The binder covers a largely helical surface of a bacterial nucleotidyltransferase domain-containing protein, where leucine and phenylalanine side chains lie among charged and polar ones. It is a minibinder of 66 residues that meets this surface with its first and third helices. The structures and binding outcomes described here all come from computation, not experiment.

Target sequence: MNELVGLSKVEEYLREQPDLRLAIIYGSMAAGRARPDSDLDVAVAGREPLLVERKMALISGLAELTGRTIDLVDLSTVGEPLLGQIIAGGRRVLGADRDHAELLRRHLFDQADFLPLRQRILRERREAWLQR

Starting binder: MFEEPDSPRDFFRELFEVLARIFPGRSPSLAKELYQFIDYIDTSDDDDYDDIRDILLKYIKILLED

In silico complex, binder last:
Amino acid sequence: MNELVGLSKVEEYLREQPDLRLAIIYGSMAAGRARPDSDLDVAVAGREPLLVERKMALISGLAELTGRTIDLVDLSTVGEPLLGQIIAGGRRVLGADRDHAELLRRHLFDQADFLPLRQRILRERREAWLQR
Amino acid sequence: MFEEPDSPRDFFRELFEVLARIFPGRSPSLAKELYQFIDYIDTSDDDDYDDIRDILLKYIKILLED
Repeated sequence: MNELVGLSKVEEYLREQPDLRLAIIYGSMAAGRARPDSDLDVAVAGREPLLVERKMALISGLAELTGRTIDLVDLSTVGEPLLGQIIAGGRRVLGADRDHAELLRRHLFDQADFLPLRQRILRERREAWLQR
Repeated sequence: MFEEPDSPRDFFRELFEVLARIFPGRSPSLAKELYQFIDYIDTSDDDDYDDIRDILLKYIKILLED
């Protein structure tokens, strides 16, 4: 019912938080598949890892605003595979291109040892050596 | 629901797609280059993933420098 209103209000609420530098909505809300009982999945970052009290305050504010269960993730501490899911499926609602690009760079280097890529590279190098 | 990439090609394609969503507001010409490269990835058998990764890093660095 209020998903469109909730997203606009969520974006405004997040922009009003002076300690946040980046915010990404992900999950069913970002995919346009939200139901009335869907969680609101939000990933945020400040300059520093968010204290638990600050995370609880953001969760409480978003829950009051939307009437939904809130999943809040701190992007400064999130690991794989969730980081990749946020990047691939998320919609940035706050932050600069630079902050978004830092997530992409982090994700790329987290996956630097992606096994199929590394195996293919090593196989090609072996074949070149054998032909010498 | 987002599935994990099945292959190195799918992994890189997803990241180029994210970049292509960022660039139109900043540089339409760079966004166009990214879409042309995504089409190249989709239509070719190129599996030189070191070069593809370096291309991806080039575009990421453009955003990091601003």

Each round alters the best design so far, called the incumbent, and is compared with it. All substitutions are in the binder, and every residue numbered above 66 belongs to the target.

## Round 1: position 18

What does V18→P do in helix 1?

Predicted affinity is about the same, so the starting design stays. Proline rests against the target's I87 and L104, as valine does. The binder shifts, bringing its L15 against L104 and losing the hydrogen bond from its R21 to the backbone of A88. Proline often strains a helix, but its compact ring seems an adequate stand-in here.

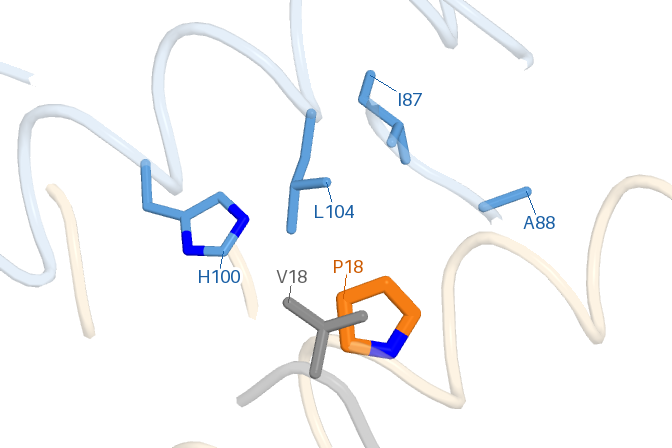
V18→P, with the old side chain in gray, the new one in orange and target residues I87, A88, H100 and L104 in blue. The close-ups each come from a single predicted structure, whose polar contacts are dashed; the description keeps to bonds found in a majority of the models.

## Round 2: position 63

How does L63→F fare near the end of helix 3?

It ranks lower and is dropped. Leucine sits against the target's A101, whereas phenylalanine only grazes A101 and R98. The binder moves, and its I22 loses contact with D97, which suggests that the ring cannot settle where leucine does.

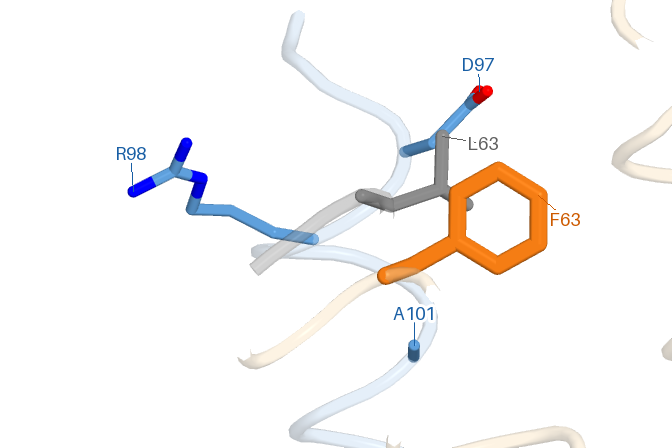
L63→F beside target residues D97, R98 and A101.

## Round 3: position 18

What happens with V18→M in helix 1?

Predicted affinity decreases sharply, and valine stays. Where valine fits against the target's I87 and L104, methionine leaves the binder without a reliable modelled position. Since compact proline is tolerated, the longer side chain probably lacks room.

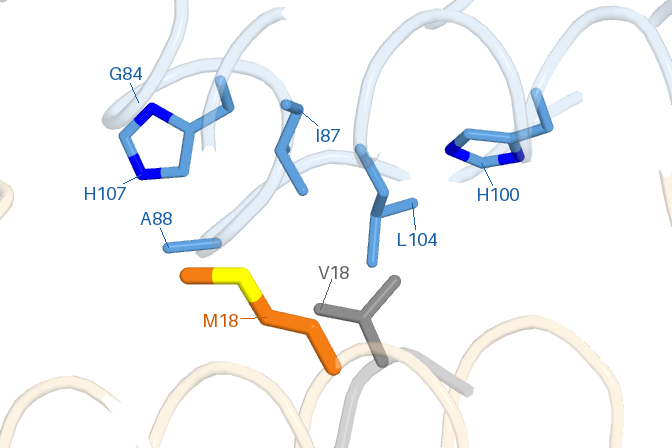
V18→M among target residues including I87, A88, L104 and H107.

## Round 4: position 4

Does E4→L, in the opening loop, make a difference?

Predicted affinity holds level, and the incumbent stands. Glutamate only brushes the target's P81, and leucine finds no lasting partner, so little is lost or gained.

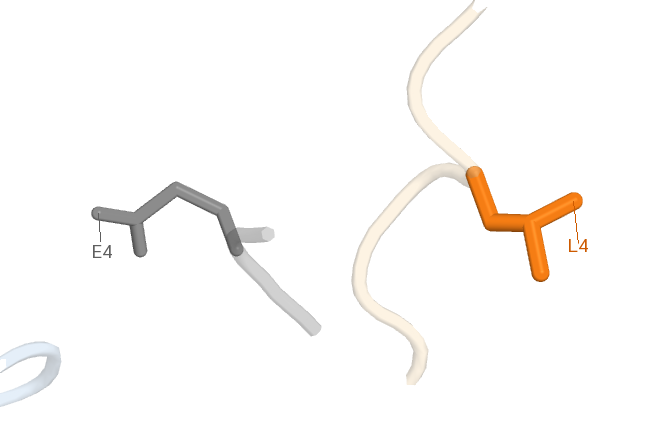
E4→L, with the old binder laid onto the new pose and no target residue close enough to draw.

## Round 5: position 63

What comes of L63→I in helix 3?

The substitution is predicted to impair binding and is not kept. Leucine contacts the target's A101, but the isoleucine variant cannot be placed with confidence. The two side chains are the same size, so the likely issue is isoleucine's branching next to the backbone, which changes its shape and suits helices less well.

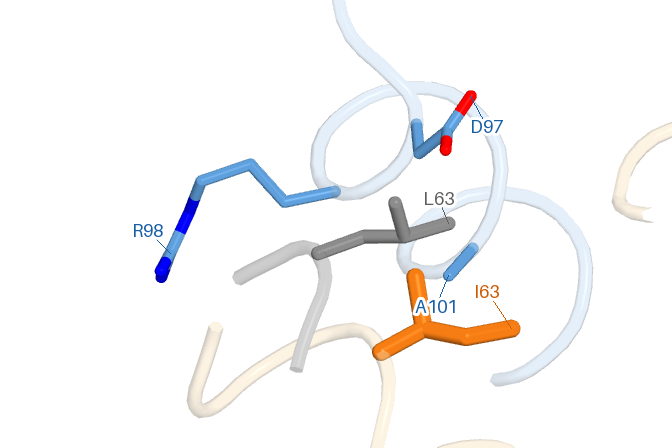
L63→I near target residues D97, R98 and A101.

## Round 6: positions 11 and 22

How do F11→R and I22→W perform together in helix 1?

The pair ranks far lower and is discarded. In the incumbent, F11 lies against the target's H107, L108, Q111 and F114, and I22 against D97 and H100. The variant has no dependable pose. Burying a charge at position 11 or crowding position 22 could each be responsible, and this round cannot separate them.

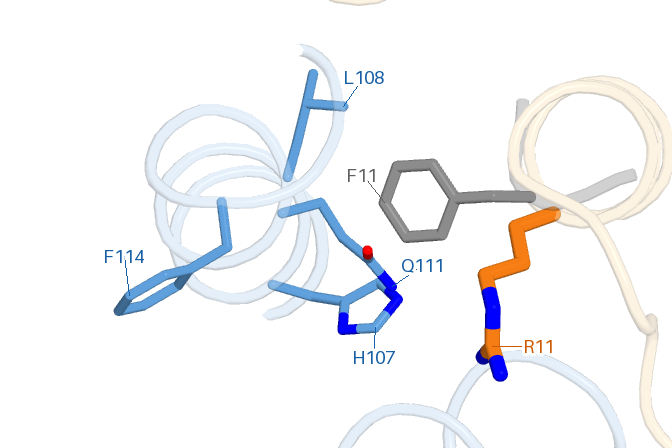
F11→R with target residues H107, L108, Q111 and F114.

## Round 7: position 60

What is the effect of I60→F in helix 3?

Predicted affinity is much lower, so isoleucine remains. It nestles against the target's L104 and R105, while phenylalanine yields no trustworthy arrangement of the complex. The space between the helices may be too tight for a rigid ring.

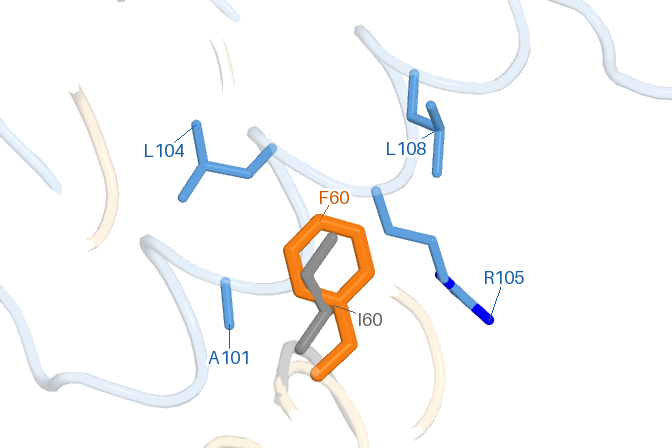
I60→F facing target residues A101, L104, R105 and L108.

## Round 8: position 4

How does the opening loop respond to E4→F?

The design ranks about level with the incumbent, which stays. Glutamate's glancing contact with the target's P81 gives way to phenylalanine lying against L115 and R118, and the binder shifts. New contacts alone do not guarantee higher predicted affinity.

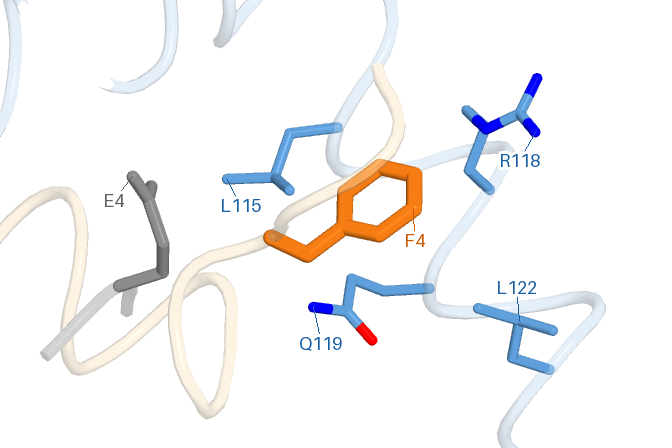
E4→F near target residues L115, R118, Q119 and L122, with the old binder laid onto the new pose.

## Round 9: position 64

What follows from L64→N at the end of helix 3?

It is predicted to impair binding severely and is dropped. L64 leans on the target's A101 and E102, and its backbone hydrogen-bonds to R98. With asparagine, the binder's placement becomes uncertain. A short polar side chain probably gives up nonpolar packing and may also loosen the end of the helix.

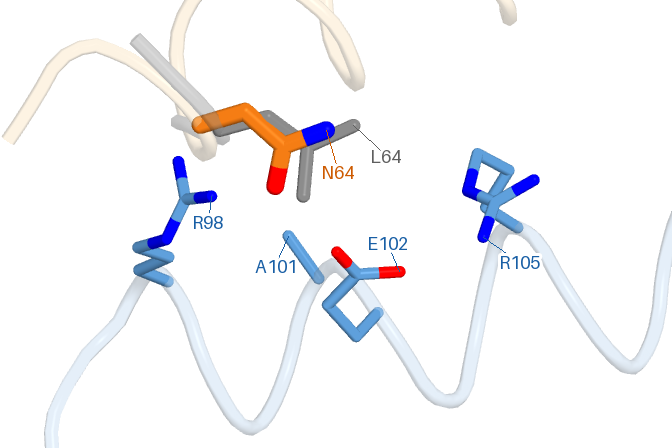
L64→N laid onto the earlier design's pose, beside target residues R98, A101, E102 and R105.

## Round 10: position 53

Where does R53→F, in helix 3, leave the design?

Predicted affinity increases greatly, and this variant becomes the incumbent. Arginine contacts only the target's L108, whereas phenylalanine also reaches F109, L117 and R120. The binder's Y49 now meets P116, and its D54 forms a salt bridge with R120. The ring appears to fill a hydrophobic patch that a charged side chain serves poorly.

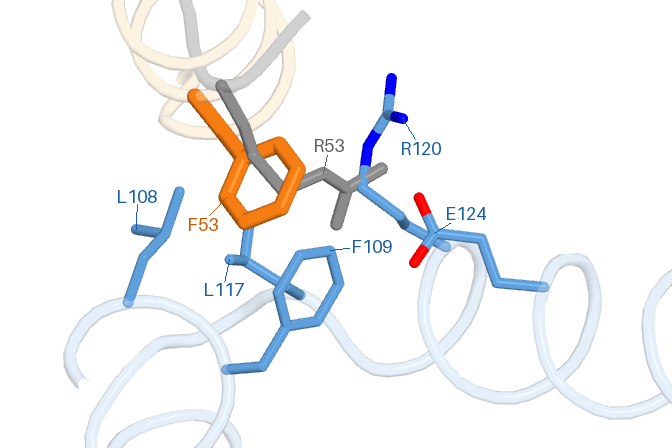
R53→F among target residues L108, F109, L117, R120 and E124.

## Round 11: position 63

What does L63→M do in helix 3?

Predicted affinity is lower, and leucine is retained. Both side chains touch the target's D97 and A101, so the local contacts do not explain the result. Elsewhere, the binder's K61 gains contact with W129, but its I22 leaves D97 and its D54 loses the salt bridge to R120. With phenylalanine and isoleucine also ranking lower, this position seems to prefer leucine's particular shape.

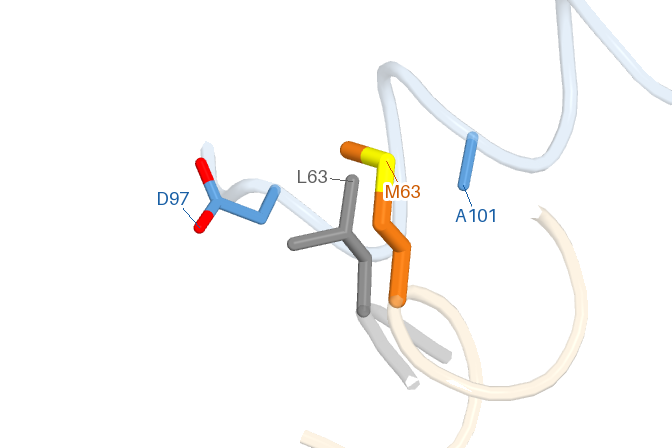
L63→M next to target residues D97 and A101.

## Round 12: position 11

How does F11→E fare in helix 1?

It ranks lower, so phenylalanine stays. The ring's packing against the target's H107, L108, Q111 and L115 is replaced by a hydrogen bond to Q111. As the binder shifts, its P8 and Y49 leave P116 and its F53 leaves L117, while its F12, Y49 and D50 pick up L108, R118 and I121, respectively. These gains apparently cannot make up for placing a charge on a partly nonpolar surface.

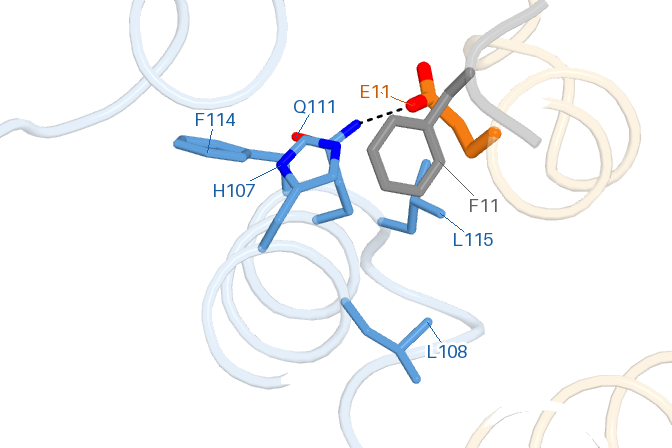
F11→E with target residues H107, L108, Q111, F114 and L115.

## Round 13: position 6

Does D6→E, in the opening loop, matter?

Predicted affinity is essentially unchanged, and the incumbent remains. The side chain grows slightly and keeps its charge, and neither version holds a contact with the target.

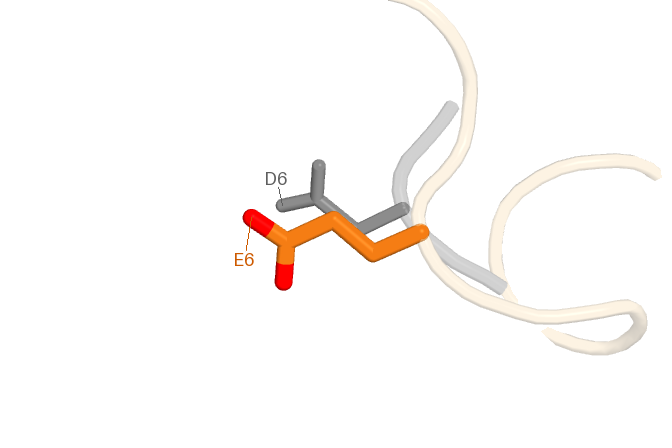
D6→E, with no target residue near enough to show.

## Round 14: position 3

Does E3→M, in the same loop, change anything?

It is predicted to improve binding and is carried forward. Neither glutamate nor methionine engages the target consistently, so any effect is presumably indirect. The binder's F53 gains contact with L122 and its K61 with W129, while its D54 switches salt-bridge partner from R120 to R125. Its R21 loses the hydrogen bond to the backbone of A88.

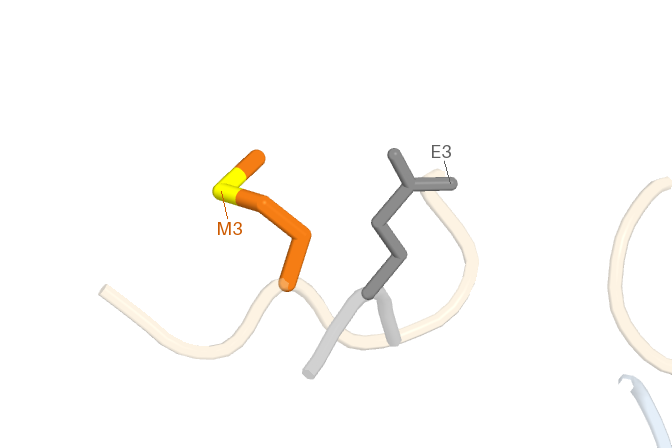
E3→M, with no target residue close enough to draw.

## Round 15: positions 2 and 24

What results from F2→N in the opening loop with P24→E in helix 1?

Predicted affinity is higher, and both substitutions join the incumbent. Phenylalanine rests on the target's Q85, which asparagine merely skims, and position 24 has no stable contact before or after. The binder's D50 gains L117 but loses a salt bridge to R118, its F53 leaves L122, and its D54 loses the bridge to R125. These contacts do not explain the gain, and neither substitution can be credited alone.

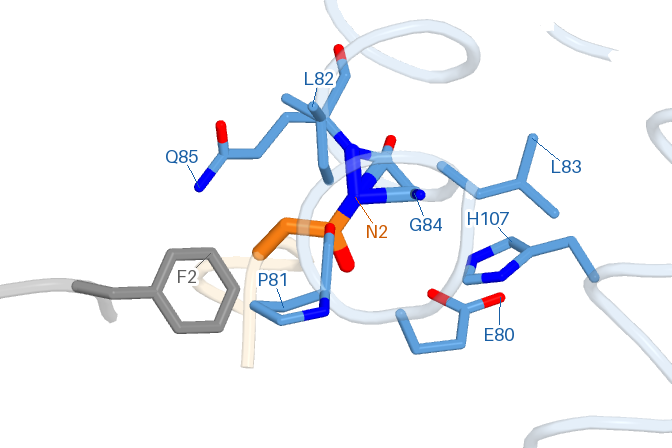
F2→N near target residues including P81, Q85 and H107, with the old binder laid onto the new pose.

## Round 16: positions 26 and 61

How do R26→K in helix 1 and K61→D in helix 3 perform together?

They rank about the same as the incumbent and are not adopted. Lysine keeps arginine's salt bridge to the target's D97, though not its packing. At position 61, a hydrogen bond to the backbone of L130 and contact with Q131 give way to a faint touch on R105, suggesting that those interactions contribute little.

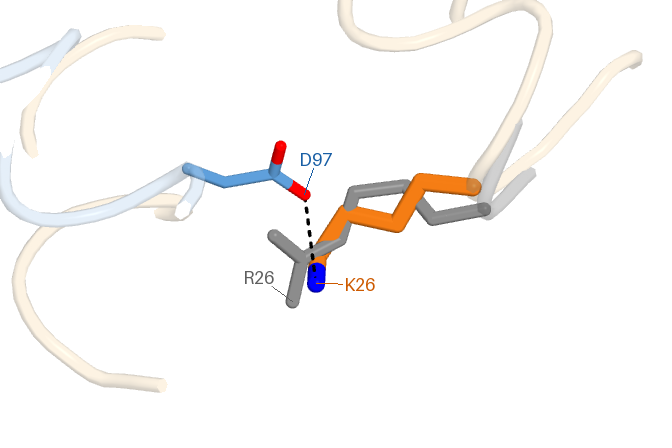
R26→K beside target residue D97.

## Round 17: positions 15 and 61

What happens with L15→I in helix 1 and K61→E in helix 3?

Predicted affinity hardly moves, so the incumbent stays. Isoleucine preserves leucine's contacts with the target's H107 and L108. Glutamate gives up L130 and Q131 without finding another partner, and the binder's D50 loses its hydrogen bond to the backbone of R118. Again, K61 looks dispensable.

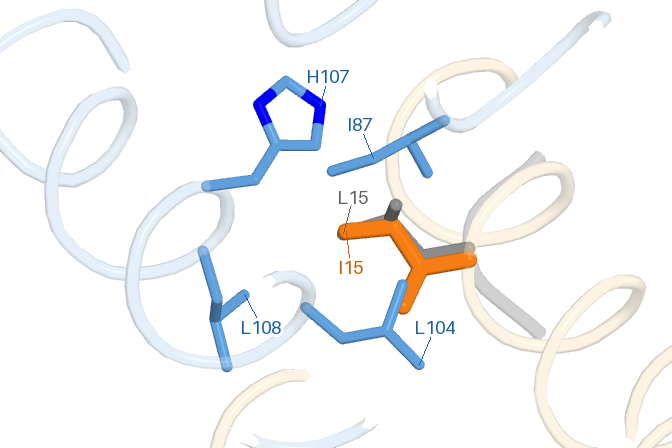
L15→I among target residues I87, L104, H107 and L108.

## The resulting design

The best design carries F2→N, E3→M, P24→E and R53→F. It ranks far higher than the starting binder, and its interface is predicted with confidence.

Final binder: MNMEPDSPRDFFRELFEVLARIFEGRSPSLAKELYQFIDYIDTSDDDDYDDIFDILLKYIKILLED

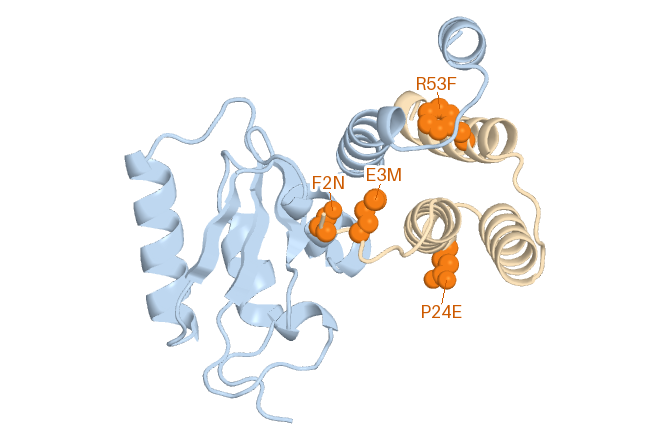
The final complex, with the target in pale blue, the binder in pale orange and the side chains that differ from the start as orange spheres.

## What this target wants

The predictions favor a hydrophobic binder face along the target helix that bears A101, L104, L108 and F109, extending toward L115 and L117. On binder helix 3, that means phenylalanine at 53, the source of the largest predicted gain, with isoleucine at 60 and leucines at 63 and 64. The binder's L56 and L57 also cover L108, although no round tests them.

On helix 1, the predictions favor phenylalanine at 11 and a compact nonpolar residue at 18. Paired substitutions suggest that leucine or isoleucine serves at 15, and arginine or lysine at 26, opposite the target's D97. Binder positions 4, 6 and 61 appear tolerant, while the favored substitutions at 3, and at 2 and 24 together, have no clear explanation in their own contacts.

The changes to avoid, by these predictions, are a charge at 11, a long side chain at 18, an aromatic ring at 60, a short polar residue at 64, and even conservative replacements for leucine at 63.